# Minibinder design against an Actinomycetota alpha/beta hydrolase

The target is an alpha/beta hydrolase from Actinomycetota, possibly a single domain of it.

Target sequence: MAPHGLQSVFAHSYGGEVASRAVVRGARVEELVLLSVPATSHVEAAADTGVRVVDVRLRFDPVLALARTRQRLQSRRTVTPVYLNRWCLDHGASHREDVWQAEDVARRGRI

Starting binder sequence: QPWRTLPLSDGLSATFRVVERDGRPVLRVIIYDAASGRARRYEIREVAREYDPEAGRMAPIFIHPFRTAAGRRHALVIDPNN

Co-folded model of the target and the binder:
């Protein structure tokens, strides 16, 4: 990650692990946007640094995360969940422009 | 591999796909800025590997830092296998 700080990091799927570890190690990031990222302990640790997290997920996607871990991540005040009204088999929905416009993701996530 | 588009903040979008070059994956990215009408093209080689339990293997992860016309610093961290 850049040493001079980043406004936003957009991380997709297991790219969220890479981004989360960088944040924990001191990367300066104002906003971490997670696009269908599994809610792992690394992601929770990044959220615990106080970085603003926008957690974009499919509403009906049971593959991406255990419900308990996801709920724990989203309980944090700095985490803003954004759920898309798509079926779980459409894993690309979180990063398609037509979905972002239809679901008003930027406004809902305060991005 | 088909192109995929990810809208970003500040009127930006990222369009990307993975191609193979010399047997290695390379991410091609186009950053489009709607306010300026400019498109910038990048090619990113693999910069990290991460275990993907769904695929059962280590997968390449691409990191692409870039600047907006307003000078804001962003980064994409792309898992091309999902």
């Amino acid at each position: 990650m850049a040493p001079h700080g980043l406004q936003s990091v957009f991380a997709h799927s297991y790219g969220g692990e890479v981004a989360s570890r960088a944040v924990v190690r001191g990367a300066r990031v104002e906003e971490l946007v997670l696009l269908s990222v599994p809610a792992t302990s690394h992601v929770e640790a990044a959220a615990d640094t106080g970085v603003r997290v926008v957690d974009v997920r499919l509403r009906f996607d049971p593959v991406l995360a255990l419900a308990r871990t996801r709920q724990r991540l989203q309980s944090r005040r700095t985490v803003t969940p954004v759920y898309l009204n798509r079926w779980c088999l459409d894993h690309g929905a979180s990063h398609r422009e037509d979905v972002w416009q239809a679901e008003d993701v930027a406004r809902r996530g305060r991005i | 591999q088909p192109w995929r588009t990810l809208p970003l903040s500040d009127g930006l979008s990222a369009t990307f796909r993975v191609v193979e070059r010399d047997g290695r994956p390379v991410l091609r990215v186009i950053i489009y800025d709607a306010a300026s009408g400019r498109a910038r093209r990048y090619e990113i080689r693999e910069v990290a590997r991460e275990y993907d339990p769904e695929a059962g293997r280590m997968a390449p992860i691409f990191i692409h830092p870039f600047r907006t016309a307003a000078g804001r610093r962003h980064a994409l961290v792309i898992d091309p296998n999902n």

All structures here are computed, so every effect on binding is a prediction rather than a measurement.

## 1. E54V/V77I/D79L

In the starting binder, Glu54 grazes target Tyr14, and Val77 rests against target Ala11, Gly15 and Val18. Loop residue Asp79 hydrogen-bonds to target His12, Ser13 and the Tyr14 backbone.

The calculation disfavors this design relative to the start. Binder Ile77 additionally reaches target Val9 and Ala19, but Leu79 only leans on target Tyr14. The lost hydrogen bonds probably outweigh the added packing, though no change is tested alone.

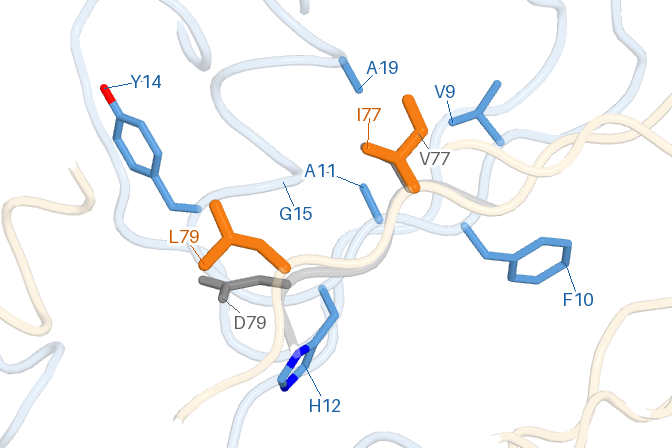
V77I and D79L near target Ala11, His12 and Tyr14, with old side chains gray, new ones orange and target residues blue. These views use one predicted model apiece and draw its polar contacts as dashes; the discussion ignores those that don't recur across predictions.

## 2. R72M/R73Y/V77L

These changes sit on binder strand 7, which pairs with a target strand. Arg72 touches target Gln7, Arg73 hydrogen-bonds to the target His4 backbone, and Val77 faces target Gly15 and Val18.

Binding is predicted to diminish sharply. No reliable complex emerges, perhaps because tyrosine cannot replace arginine's hydrogen bond or leucine fits valine's space poorly.

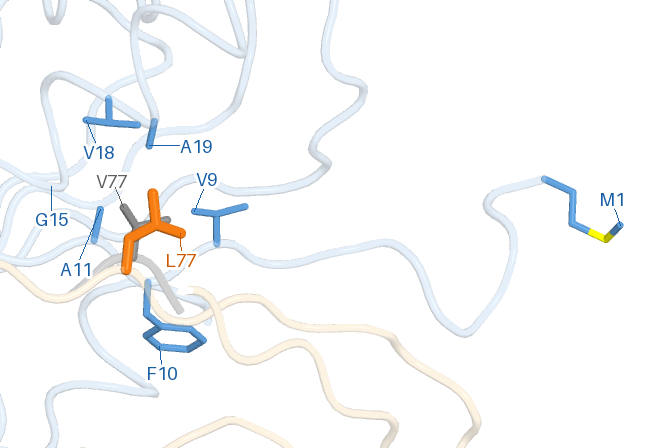
V77L beside target Ala11, Gly15 and Val18.

## 3. L6Q/F16Q/I61H

Binder Leu6 lies against target Leu35, His95 and Trp100. Phe16 also meets target His95, and Ile61 covers Gly15 and Val18 on a target helix.

This design is strongly disfavored by the calculation, and its placement is uncertain. Making three hydrophobic side chains more polar likely reduces the benefit of burying them.

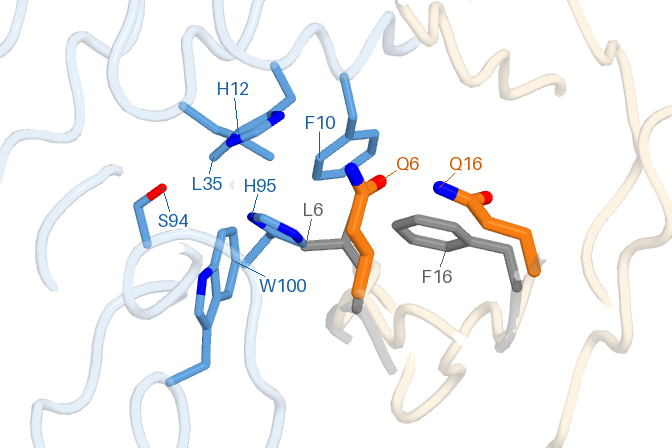
L6Q and F16Q near target Leu35, His95 and Trp100.

## 4. R4M/L8M/D79N

On the binder's first strand, Arg4 hydrogen-bonds to target His95 and Leu8 touches target Phe10. Binder Asp79 meets target Ser13 and Tyr14 where a helix begins.

The changes are predicted to diminish binding greatly, leaving no dependable pose. A negative charge generally suits the start of a helix, so neutral asparagine may contribute. Design 1 keeps a pose without that charge, however, so the other changes may matter too.

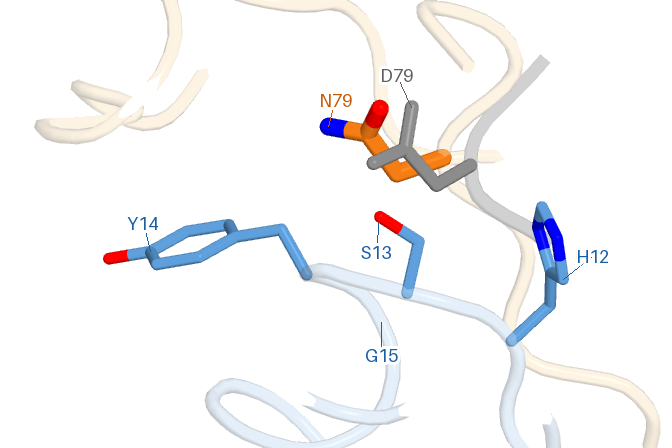
D79N beside target His12, Ser13 and Tyr14.

## 5. E54D/V77T

Binder Glu54, in a loop, only brushes target Tyr14, while Val77 nestles between the target's strand and helix.

The calculation heavily disfavors the pair and settles on no clear complex. Threonine has nearly valine's shape, so the cost may come from placing a hydroxyl in a nonpolar site.

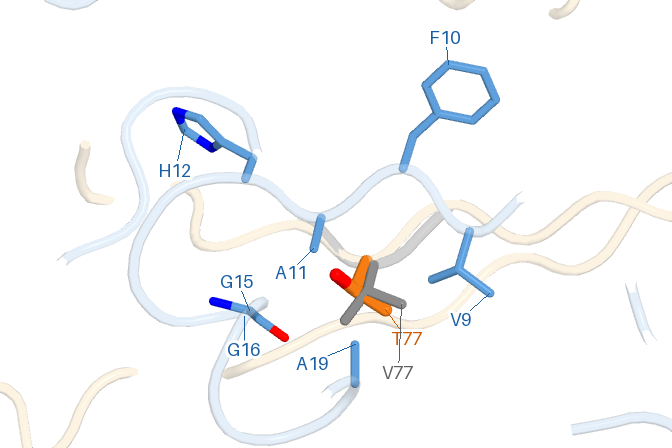
V77T among target Val9, Ala11 and Gly15.

## 6. R4K/T5S/I63N

Binder Arg4 hydrogen-bonds to target His95. Thr5 skims target His95, Arg96 and Glu97, and Ile63 just reaches target Val18.

Predicted binding diminishes. Binder Lys4 loses the hydrogen bond, and binder His74 loses its bond to the target Ser8 backbone. A little new packing elsewhere apparently does not compensate.

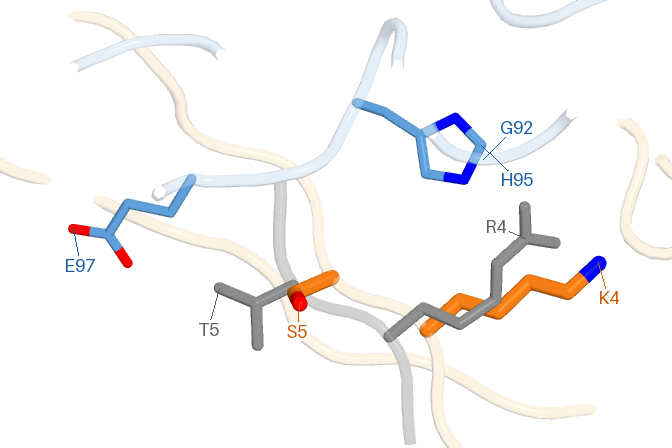
R4K and T5S near target Gly92, His95 and Glu97.

## 7. F16W/R73T

Binder Phe16 contacts target His95, while Arg73 runs along His4 and Leu6 in a target loop.

The design is strongly disfavored by the calculation and has no trustworthy bound arrangement. Threonine is probably too short to reproduce arginine's contacts, and tryptophan may crowd its site.

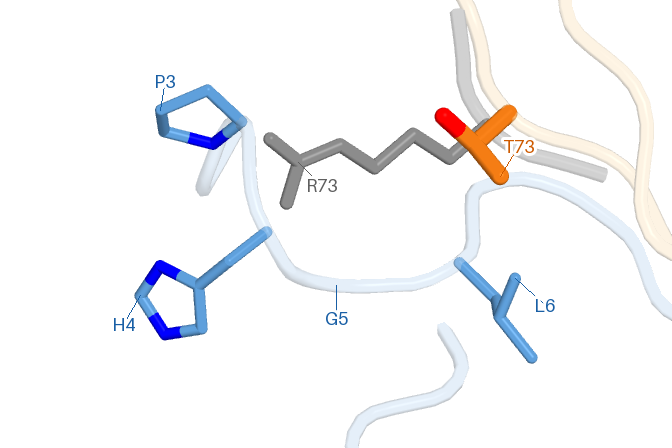
R73T beside target His4, Gly5 and Leu6.

## 8. L8M/E50K/L76Y

Binder Leu8 and Leu76 both touch target Phe10. Binder Glu50 forms a salt bridge with target Arg21 but also lies near the like-charged target Glu17.

These changes are predicted to diminish binding severely, with no well-defined complex. Lysine could complement target Glu17, yet would likely repel target Arg21. Disturbed packing around target Phe10 is another possible cause.

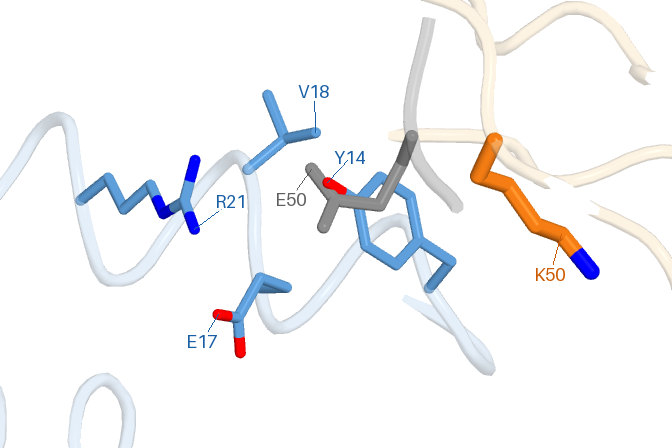
E50K near target Glu17, Val18 and Arg21.

## 9. P7K/R73L/V77L

Binder Pro7 rests on target Glu97 and Trp100, Arg73 bonds to the target His4 backbone, and Val77 sits against target Ala11, Gly15 and Val18.

The calculation disfavors this combination by a wide margin and cannot place it reliably. As in design 2, binder Arg73 is replaced alongside V77L, which casts suspicion on both changes without separating them.

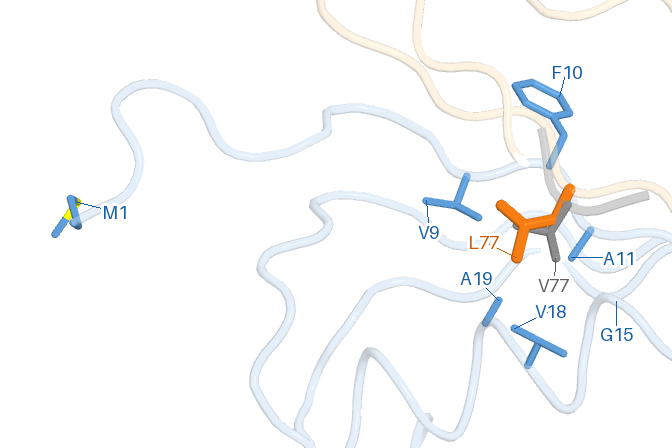
V77L among target Val9, Ala11, Gly15 and Val18.

## 10. S9L/H74Q

Binder Ser9 lightly contacts target Phe10 and Ile111. His74 hydrogen-bonds to the target Ser8 backbone and lies against target Phe10.

The pair is predicted to diminish binding. Binder Leu9 gains firmer contact with target Ile111, but Gln74 keeps only its packing against target Ser8. Losing histidine's ring contact and hydrogen bond plausibly costs more than leucine adds.

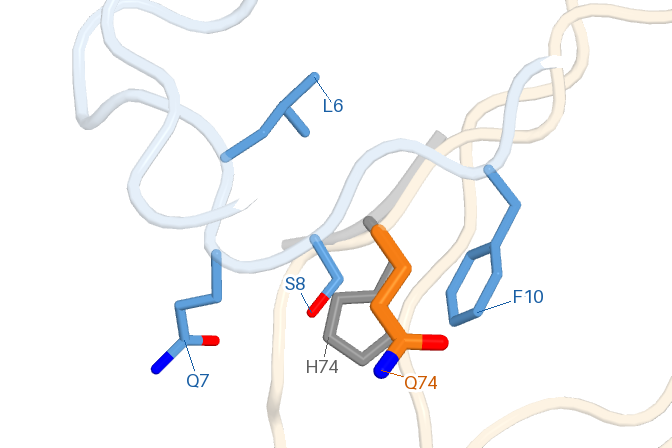
H74Q beside target Gln7, Ser8 and Phe10.

## 11. E50Y/R73Y

Binder Glu50 pairs with target Arg21, and Arg73 donates a hydrogen bond to the target His4 backbone.

The two tyrosines are heavily disfavored by the calculation, and the binding mode is unresolved. A rigid, neutral ring cannot form the salt bridge and probably mimics arginine's reach poorly.

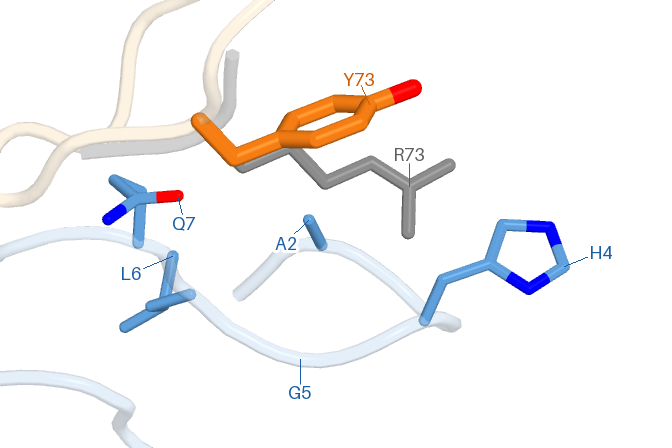
R73Y near target His4, Leu6 and Gln7.

## 12. F16Y/I78L

Phe16, on binder strand 2, lies against target His95. Ile78, on binder strand 7, has no consistent target contact.

This design is favored by the calculation and replaces the start as the best design so far, so both changes carry forward. Binder Tyr16 and Leu78 each graze target His12, while binder His74 loses its bond to target Ser8. These contacts do not explain the gain.

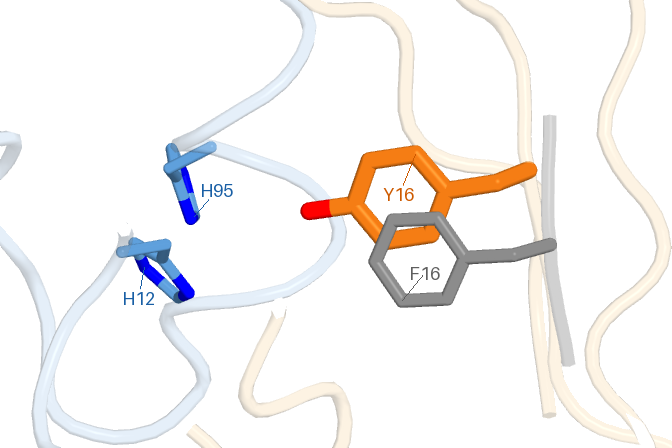
F16Y near target His12 and His95.

## 13. A75L/D79H

Binder Ala75 pairs through its backbone with target Ser8 and Phe10, and Asp79 bonds to target His12, Ser13 and Tyr14.

Against design 12, binding is predicted to diminish greatly. Binder His79 keeps aspartate's hydrogen bonds and Leu75 adds contact with target Leu6 and Val9, but the pose shifts. Binder Glu50 loses its salt bridge, and binder Asp52 leaves target Tyr14. Leucine's bulk may displace the binder, and the missing charge at 79 could also matter.

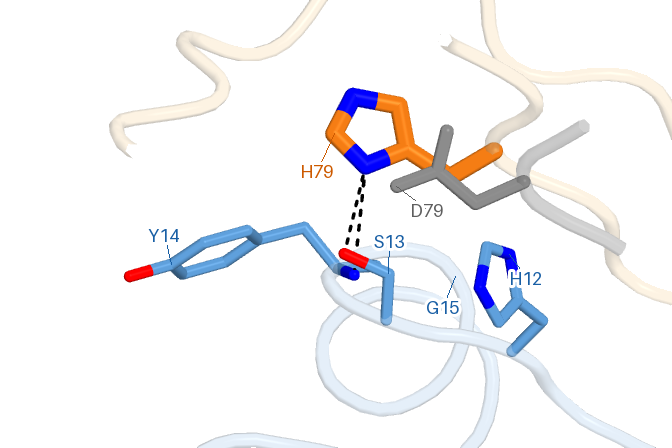
D79H beside target His12, Ser13 and Tyr14.

## 14. L6Y/N82P

In the best design so far, Leu6 contacts target Leu35 and Trp100, and the terminal Asn82 brushes target His12, Ser13 and Tyr14.

The calculation strongly disfavors these changes. Binder Tyr6 meets target Phe10, Leu35 and His95 but gives up Trp100, while Pro82 makes no lasting contact. The site may suit leucine better than a larger, more polar ring.

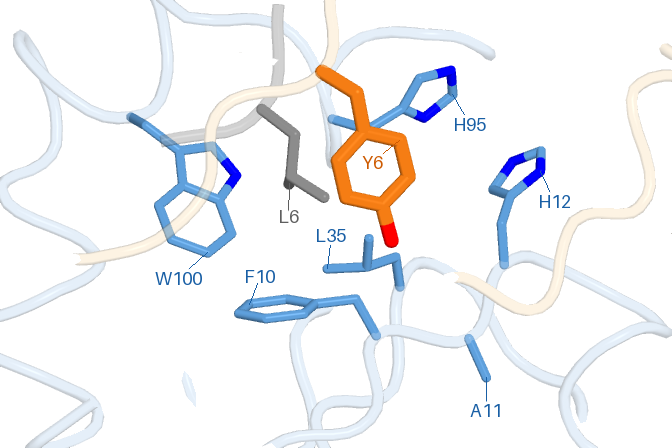
L6Y among target Phe10, Leu35, His95 and Trp100.

## 15. P2W/I61S

Binder Pro2 has no stable contact with the target, whereas Ile61 covers target Gly15 and Val18.

Predicted binding diminishes steeply, and no credible pose remains. Small, polar serine likely leaves the helix face uncovered. Design 3, with histidine here, is also consistent with a preference for a hydrophobic side chain.

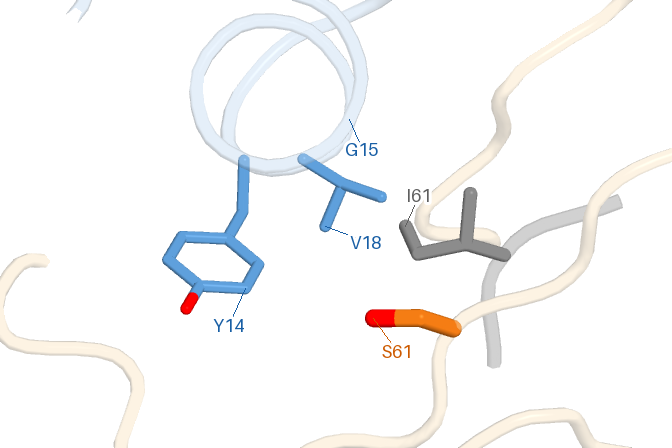
I61S near target Tyr14, Gly15 and Val18.

## 16. R4D/A75L

In the best design so far, Arg4 only skims target His12, and Ala75 makes backbone hydrogen bonds with target Ser8 and Phe10.

This pair is strongly disfavored by the calculation, with no settled complex. It shares A75L with design 13, again suggesting limited room at the paired strands, though the charge reversal may contribute.

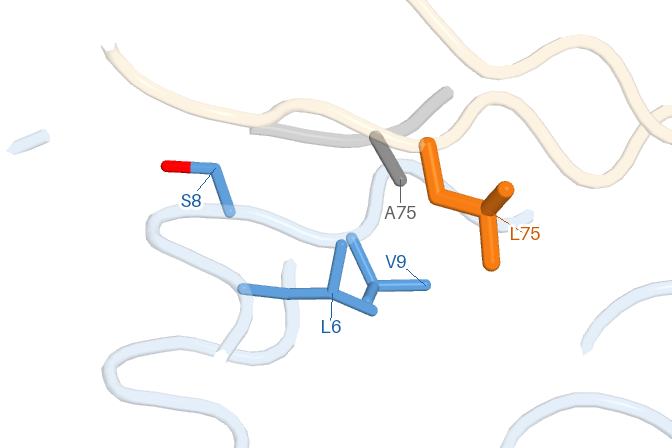
A75L beside target Leu6, Ser8 and Val9.

## 17. E50D/D52L

On binder strand 5, Glu50 forms the salt bridge to target Arg21 and Asp52 touches target Tyr14.

The changes are predicted to diminish binding. Binder Asp50 hardly reaches target Arg21, and binder Pro53 loses contact with target Tyr14. Binder Leu52 meets target Tyr14 and Glu17, and binder Tyr16 gains a hydrogen bond to target His95. These gains apparently fall short, with aspartate probably too short for the salt bridge.

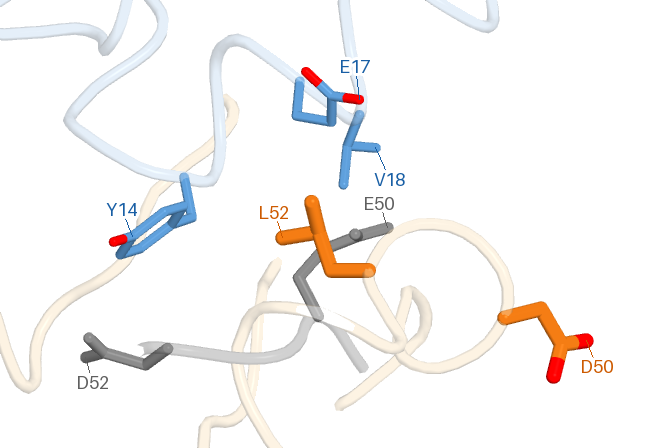
E50D and D52L near target Tyr14, Glu17 and Val18, with the old binder laid onto the new pose.

## 18. L76K/V77N

These neighbors point to opposite sides of binder strand 7, Leu76 toward target Phe10 and Val77 toward target Ala11, Gly15 and Val18.

The calculation disfavors the design heavily and yields no convincing complex. Burying a charge and an amide against nonpolar surfaces is the likely cost.

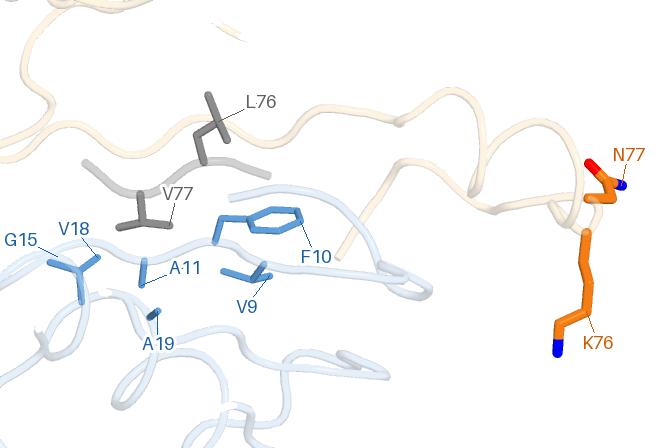
L76K and V77N near target Phe10, Ala11 and Val18, with the variant laid onto the earlier design's pose.

## 19. S9A/D10P/P65F

Binder Ser9 just reaches target Ile111. Neither Asp10, in a binder loop, nor Pro65, on binder strand 6, touches the target consistently.

The changes are predicted to boost binding over design 12, and all three are kept. Binder Ala9 now contacts target Phe10, Phe65 covers target Leu6, and Pro10 still has no steady partner. The pose shifts, bringing binder Leu6, Pro7 and Leu12 against target His12, Leu89 and Phe10, respectively, while binder Arg73 leaves target Leu6. Broader hydrophobic contact may explain the gain, but no single change can take the credit.

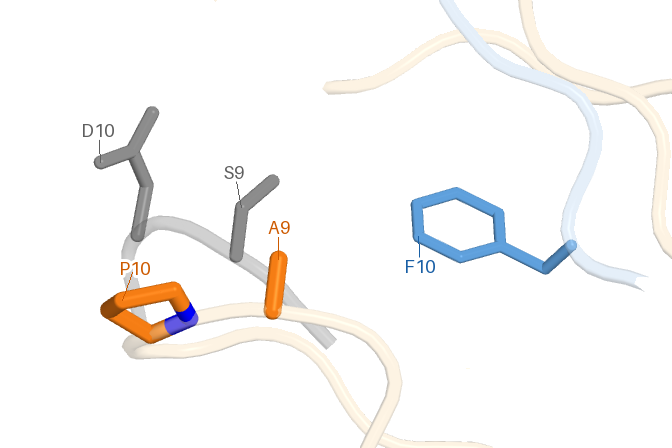
S9A and D10P with target Phe10, the old binder laid onto the new pose.

## The resulting binder

Design 19 is the best overall. It carries S9A/D10P/F16Y/P65F/I78L and is strongly favored by the calculation over the start. Its confidently modeled interface also places binder Trp3, Arg28, Ile30 and Arg41 around target Trp100, with a salt bridge from binder Arg41 to target Glu103.

Final binder sequence: QPWRTLPLAPGLSATYRVVERDGRPVLRVIIYDAASGRARRYEIREVAREYDPEAGRMAPIFIHFFRTAAGRRHALVLDPNN

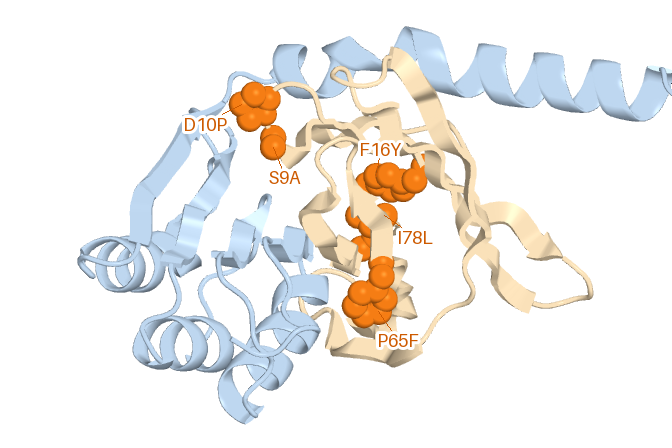
The whole final complex, with the target pale blue, the binder pale orange and side chains that differ from the start as orange spheres.

## What this target wants from a binder

Every design combines changes, so preferences at single positions are inferences. The predictions favor a binder strand, residues 73 to 77, paired with the target backbone from Gln7 to His12. Along it they favor compact, nonpolar Ala75 and Val77, a long hydrogen-bond donor in Arg73, and His74 and Leu76 against target Phe10.

At the adjoining target helix, they favor binder Asp79 bonding to target Ser13 and Tyr14, hydrophobic Ile61 over target Gly15 and Val18, and Glu50, long enough to reach target Arg21. Nonpolar coverage also appears useful: binder Leu6 on target Leu35, binder Leu8, Ala9 and Leu12 around target Phe10, and binder Phe65 on target Leu6.

The predictions disfavor designs that enlarge binder positions 75 or 77, put polar groups at 6, 61, 76 or 77, or replace binder Glu50, Arg73, His74 or Asp79. The favored designs leave that core intact and mostly change positions with little previous target contact.